Substitutions in a nanobody modelled against UPF0235 protein BJI67_14490

The target is UPF0235 protein BJI67_14490 from Acidihalobacter.

Target sequence: MDDATPDSSPCRRRGNDLLLAVRVQPRASRAKLGEVTNGRLRIYLSAPPTDGQANAQLIELVAKAFGTAKTRVQLLRGGQSRDKDLLIGAPTRLPSSLSDTAE

Starting nanobody, numbered sequentially along the chain: QVQLQESGGGLVQPGGSLRLSCAASGRTFSGYAMGWFRQAPGKGREFVASIIWSFGLTDYTDSVKGRFTISRDNAKNTMYLQMNNLKPEDTATYYCARGIPTKEVRLAANYDHWGQGTQVTVSS

The two are predicted to dock like this:
């Protein structure tokens, strides 16, 4: 399934799930979602990038932002890369960087 | 400012179907969460279904899953609720609402624009 949004969109729908492309930035002062750049949502992480700690923090942050359980967020690609692809199961909200509100 | 108008309510027998519409004037639904809520006499408003507009992501209360389908038509700036296999407990005033998708879609308090409501009565 292809995303109809221009090349700037980091996510596309898969059934009632979302595929999300991210670029992680480690060594940040706090974990947060950033801007979309080159088709990926930048995500700042404070956890060390070793032994899966950064990946665990990423999953927790994404689950909160999209309103779903951590067990429904799956890292599909990029386990040891800064560029990662996630499957977000049954999200019930979108973070503000992706909501495109017209007001 | 957005104004929402529901239509399509009526009297129907158990097992019947109705299709509700919610049309907007003014701004589009793009970037918002849209929801259907209902209120029976003497009760509070309860969540029925929602759609996060930009991606078409849907959510339903358990009692309507498999019977109700929320959908959208971007060109007409209109949301629909197809209600099949209607039961007497579905009798209520149905409201459409618009909210911001960064908040929980099932809570009525998170919606800031509401329609006037359309009555659905399921009775023999």
């Amino acid at each position: 399934m292809d995303d109809a949004t221009p090349d700037s969109s980091p996510c596309r729908r898969r059934g009632n799930d979302l595929l999300l492309a991210v670029r992680v930035q480690p060594r940040a002062s706090r974990a947060k979602l950033g801007e979309v750049t080159n088709g990926r949502l930048r995500i700042y992480l404070s956890a060390p990038p070793t032994d899966g700690q950064a990946n665990a923090q990423l999953i927790e942050l994404v689950a909160k932002a999209f309103g779903t359980a951590k067990t429904r967020v799956q890292l599909l690609r990029g386990g040891q890369s800064r560029d990662k692809d996630l499957l977000i199961g049954a999200p019930t909200r979108l973070p503000s960087s992706l909501s495109d509100t017209a007001e | 400012q957005v104004q929402l108008q529901e239509s399509g309510g009526g009297l129907v027998q158990p097992g019947g179907s109705l299709r509700l519409s919610c049309a907007a004037s003014g701004r589009t639904f793009s970037g918002y969460a849209m929801g259907w809520f209902r209120q029976a006499p003497g009760k509070g408003r309860e969540f029925v279904a929602s759609i996060i507009w930009s991606f078409g992501l849907t959510d339903y209360t358990d009692s309507v899953k498999g019977r109700f389908t929320i959908s959208r038509d971007n060109a007409k700036n209109t949301m629909y609720l197809q209600m099949n296999n209607l039961k007497p407990e579905d009798t209520a005033t149905y409201y459409c609402a618009r909210g911001i998708p960064t908040k929980e879609v099932r809570l009525a308090a998170n919606y800031d624009h509401w329609g006037q409501g359309t009555q659905v009565t399921v009775s023999s």

All structures and effects on binding described here are computed predictions, not measurements.

The first mutant, P101I+T102I in CDR3, is predicted to weaken binding. In the parent sequence, Pro101 makes a backbone-to-backbone hydrogen bond with target Leu94, and Thr102 rests against target Pro95 and Ser96. The mutant has no reliable pose, so neither isoleucine can be singled out.

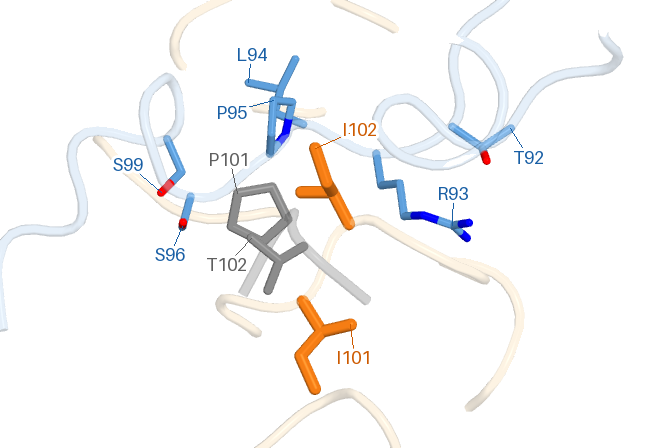
P101I+T102I overlaid on the parent pose near target Leu94, Pro95 and Ser96, with old side chains gray, new ones orange and target residues blue. Dashes in these pictures mark polar contacts in a single prediction; the text follows the consensus of the predictions, so the two can differ.

With D59T in CDR2, the modelled interface improves greatly. Asp59 only grazes target Thr92, and Thr59 likewise grazes Thr92 and neighboring Pro91. The gains appear in CDR3, where Glu104 now hydrogen-bonds to target Thr92 and Val105 pairs with it backbone to backbone. Removing a negative charge may let that loop settle more closely. This mutant becomes the parent sequence.

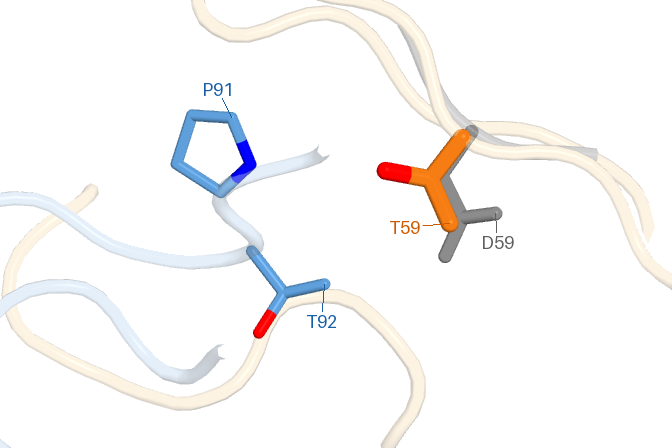
D59T beside target Pro91 and Thr92.

S54A+F55I, also in CDR2, is disfavored by the calculation. Ser54 loses its light touch on target Leu94. Ile55 keeps the phenylalanine's backbone hydrogen bond to target Arg13 and its packing on Leu18 and Leu94, but no longer reaches Cys11. Binder Thr58 also loses its backbone bond to target Asn16. A side chain that branches so near the backbone may fit poorly at 55, though the alanine could contribute too.

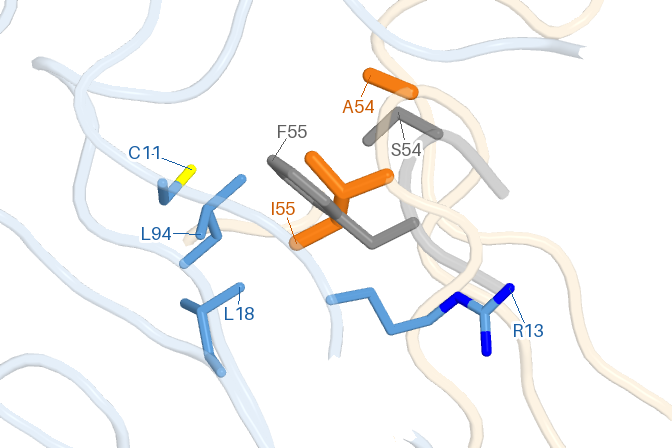
S54A+F55I with target Cys11, Arg13, Leu18 and Leu94.

For I52G+S54N, predicted binding is much weaker. Ile52 lies against target Arg93 and Leu94, while Ser54 just brushes Leu94. Glycine removes that hydrophobic side chain altogether, a plausible cause, but the mutant cannot be placed with confidence and the asparagine's role is unknown.

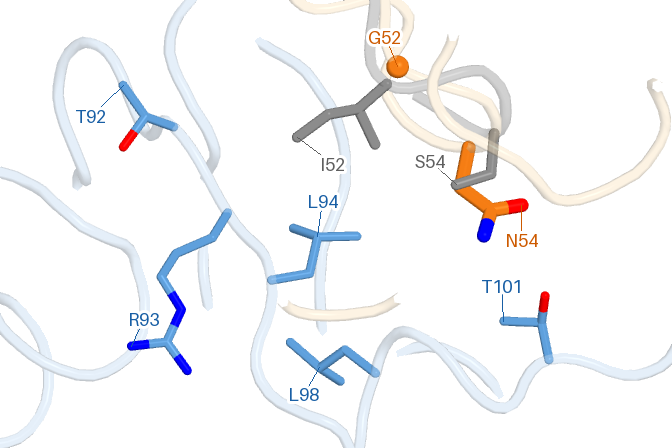
I52G+S54N overlaid on the parent pose near target Thr92, Arg93 and Leu94.

I52T+P101A is predicted to be strongly deleterious. Both original residues pack against target Leu94, to which Pro101 also hydrogen-bonds through its backbone. Threonine is smaller and more polar than isoleucine, and alanine lacks proline's rigid ring. Either might loosen the fit, but there is no dependable pose to inspect.

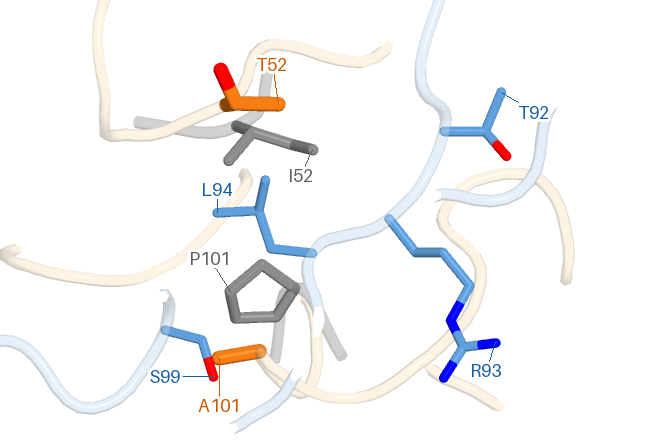
I52T+P101A overlaid on the parent pose near target Arg93, Leu94 and Ser99.

With F55L+P101G, the modelled interface deteriorates sharply. In the parent sequence, Phe55 covers target Cys11, Leu18 and Leu94, and Pro101 also meets Leu94. Leucine preserves hydrophobic character, whereas glycine could make CDR3 much more flexible. The pose is again uncertain, and this pair alone cannot separate the two effects.

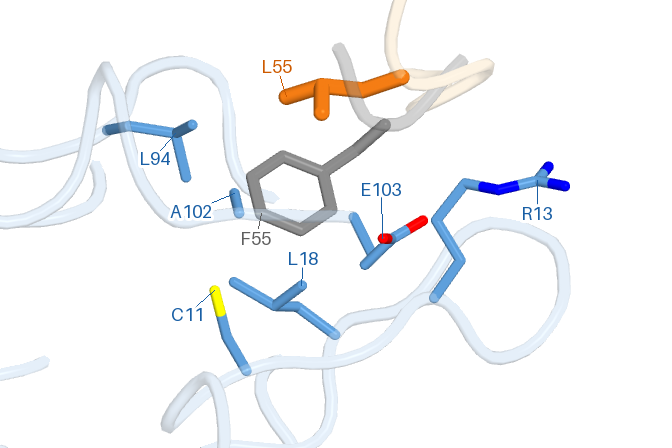
F55L with target Cys11, Arg13, Leu18 and Leu94.

T59Y is predicted to weaken binding. Where threonine made only glancing contact, tyrosine packs on target Pro91 and Thr92 and hydrogen-bonds to the Pro91 backbone. However, binder Ile52 loses its packing on target Arg93, and binder Leu57 its packing on Pro91. The large ring seems to gain its contacts at its neighbors' expense, so Thr59 stays.

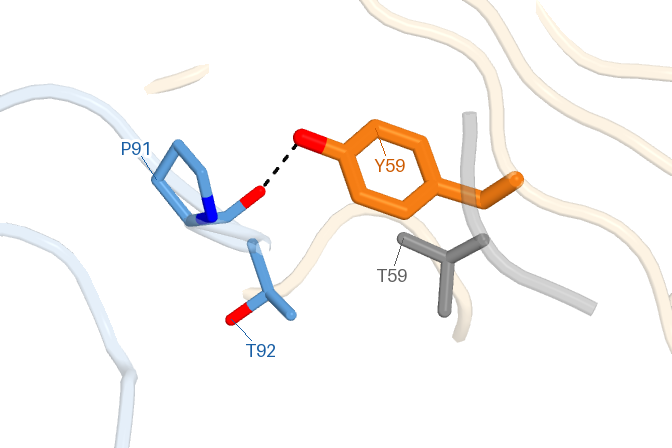
T59Y beside target Pro91 and Thr92.

The calculation favors I52F+L57I. Phe52 retains the packing on target Arg93 and Leu94 and extends it to Thr92. Ile57 keeps the leucine's contacts with target Arg13, Asn16, Leu18 and Pro91 and adds Asp17. Both remain hydrophobic while covering a little more of the target, and the pair enters the parent sequence.

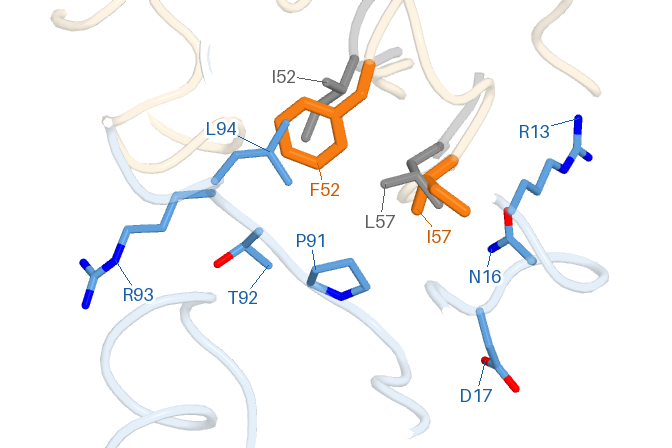
I52F+L57I with target Arg13, Asn16, Asp17 and Pro91 through Leu94.

The reversion F52I is predicted to be neutral. Isoleucine gives up target Thr92 but holds Arg93 and Leu94, while binder Ile100 and Pro101 gain packing on target Thr101 and Leu94, respectively. Since this mutant still carries Ile57, the preceding gain probably owes more to L57I. The parent sequence keeps Phe52.

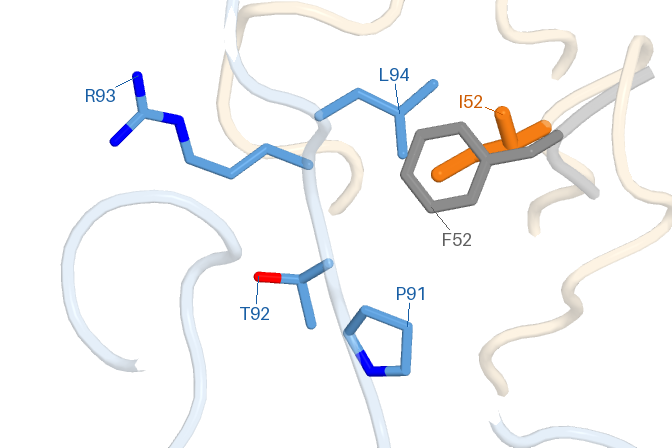
F52I beside target Pro91 through Leu94.

F55L+T102G is predicted to strengthen binding. Leu55 keeps the packing on target Cys11, Leu18 and Leu94, adds Arg12, and forms a backbone hydrogen bond to Arg13 that the current parent lacks. Thr102 packed on target Ser96, whereas Gly102 only skims Arg93 through Ser96 and Ser99. Binder Ile57 loses target Asp17. The credit cannot be divided, but leucine is evidently acceptable at 55, which casts suspicion on the glycine in F55L+P101G. Both substitutions are carried forward.

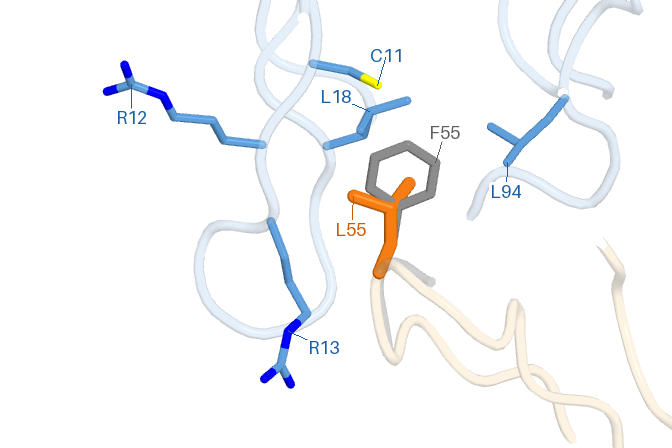
F55L with target Cys11, Arg12, Arg13, Leu18 and Leu94.

Predicted binding is far weaker for F52V+T58N. In the parent sequence, Phe52 spans target Thr92 through Leu94, and Thr58 hydrogen-bonds to target Asn16 through both backbone and side chain. Valine may be too short to fill the space at 52, but no trustworthy pose emerges and the asparagine may share responsibility.

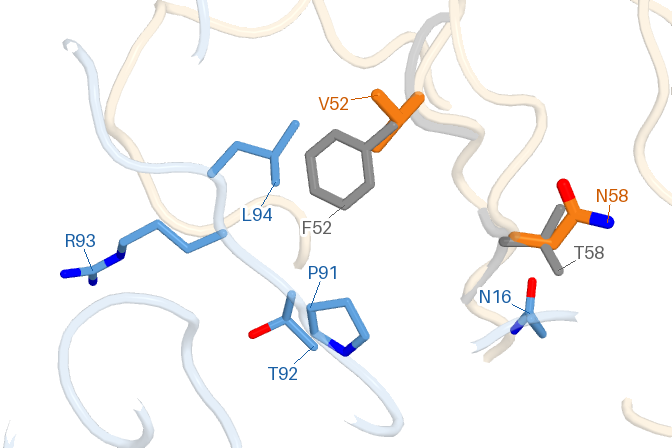
F52V+T58N overlaid on the parent pose near target Asn16 and Pro91 through Leu94.

T58V leaves the modelled interface about as good as before. Valine has threonine's shape without its hydroxyl, so the side-chain hydrogen bond to target Asn16 disappears while the backbone bond survives. The hydroxyl therefore looks dispensable. With no gain, Thr58 remains.

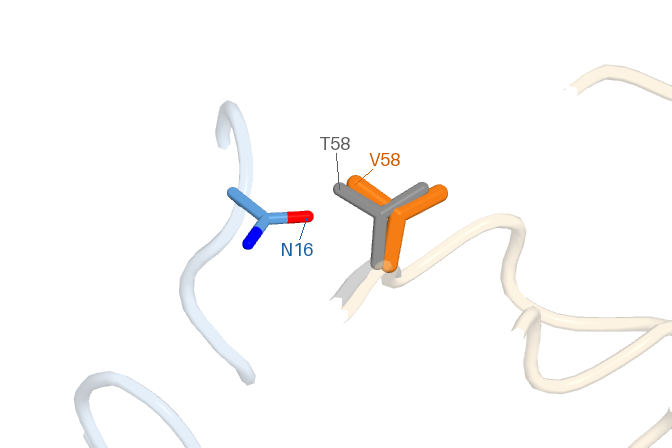
T58V beside target Asn16.

G56P+G102R is strongly disfavored by the calculation. Both glycines barely met the target; now Pro56 packs on target Arg13, and Arg102 on target Pro95 and Ser96. Yet binder Leu55 loses its backbone bond to Arg13, and binder Ile57 its packing on target Leu18. Those losses flank the proline, suggesting that it distorts CDR2, although the bulky arginine may also interfere.

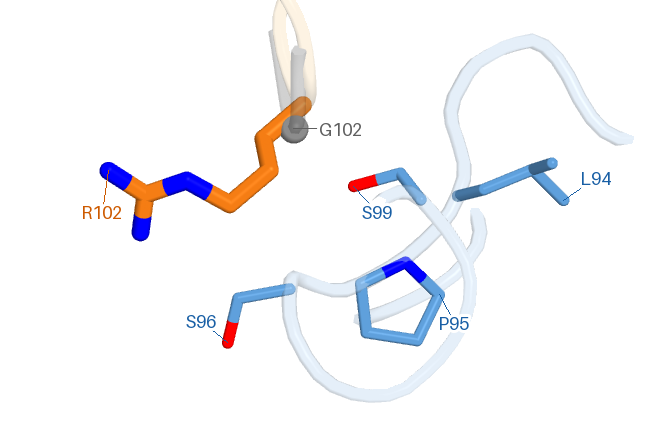
G102R beside target Leu94, Pro95, Ser96 and Ser99.

For P101S, predicted binding is essentially unchanged. In this parent sequence, Pro101 makes only faint contact with target Ser96 and Ser99. Serine adds a hydrogen bond to Ser99 with no net benefit, perhaps because lost rigidity offsets it. Proline is thus not essential here, though it is retained.

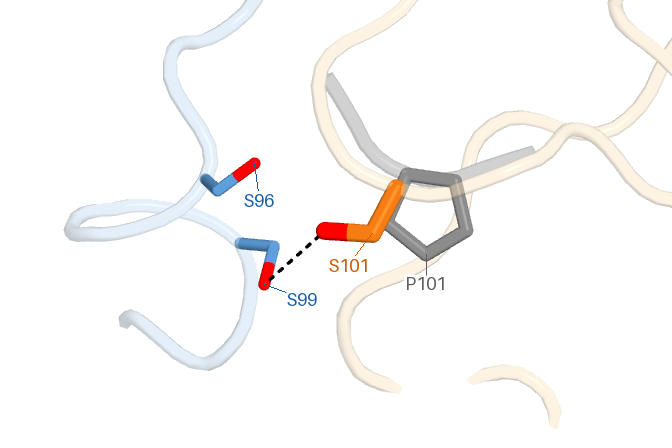
P101S beside target Ser96 and Ser99.

The modelled interface deteriorates greatly with P101G+E104N. Gly101 has no consistent target contact. The shorter, uncharged Asn104 loses glutamate's hydrogen bond to target Thr92 and merely brushes Thr92 and Arg93, while binder Arg106 stops packing on Thr92. CDR3 appears to lose some of its hold there, whether through added flexibility, the missing bond or both.

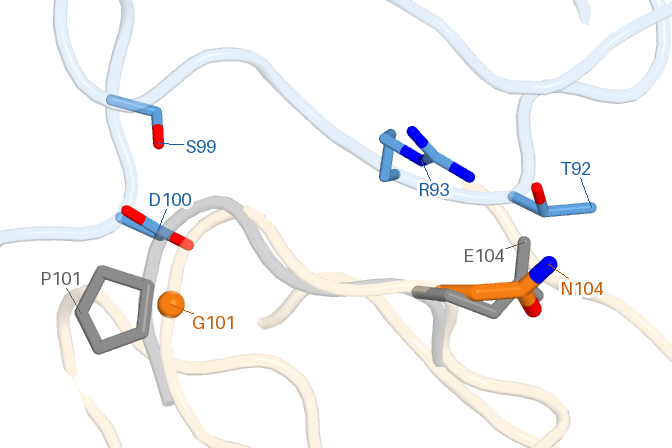
P101G+E104N with target Thr92, Arg93, Ser99 and Asp100.

F52Y+T58S is predicted to weaken binding substantially. Ser58 keeps both hydrogen bonds to target Asn16. Tyr52 still packs on target Arg93 and Leu94 and gains a hydrogen bond to the Leu94 backbone, but leaves Thr92, and binder Leu55 loses its packing on Leu94. The tyrosine hydroxyl may disturb this hydrophobic cluster, although neither substitution is tested alone.

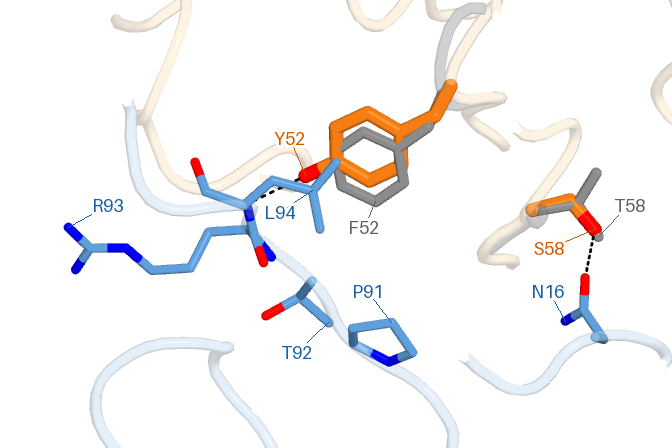
F52Y+T58S with target Asn16 and Pro91 through Leu94.

F29S, in CDR1, is predicted to be neutral. Neither phenylalanine nor serine makes lasting contact with the target, consistent with a position outside the interface. The parent sequence is unchanged.

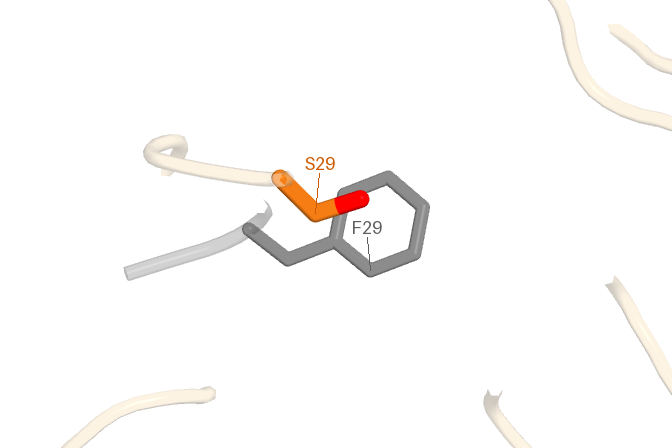
F29S, with no target residue close enough to be drawn.

The best design overall carries I52F+F55L+L57I+D59T+T102G. Its interface is modelled with confidence, and its predicted binding is far stronger than that of the starting nanobody.

Final sequence: QVQLQESGGGLVQPGGSLRLSCAASGRTFSGYAMGWFRQAPGKGREFVASIFWSLGITTYTDSVKGRFTISRDNAKNTMYLQMNNLKPEDTATYYCARGIPGKEVRLAANYDHWGQGTQVTVSS

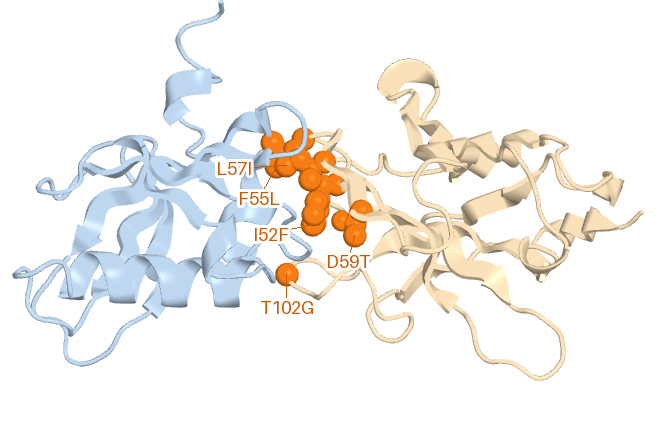
The final complex, with the target pale blue, the binder pale orange and side chains that differ from the start as orange spheres.

The predictions favor a binder that bridges two parts of this target, the stretch from Cys11 to Leu18 and the loop from Pro91 to Leu94. CDR2 supplies the hydrophobic packing: phenylalanine or isoleucine at 52 against target Arg93 and Leu94, leucine at 55 against Cys11, Leu18 and Leu94, and isoleucine at 57 against Arg13, Asn16, Leu18 and Pro91. The backbones of binder residues 55 and 58 hydrogen-bond to target Arg13 and Asn16, and either threonine or valine serves at 58. At 59, small, uncharged threonine is preferred to aspartate or tyrosine. CDR3 holds target Thr92 through Glu104, the Val105 backbone and packing by Val105 and Arg106, with proline or serine acceptable at 101 and glycine at 102.

The calculations caution against small or polar residues at 52, proline at 56, glycine at 101, bulky residues at 102 and shortening Glu104, though each of these warnings rests on paired substitutions. Throughout, a new contact is no guarantee of a predicted gain, especially when it costs neighboring residues their packing or backbone hydrogen bonds.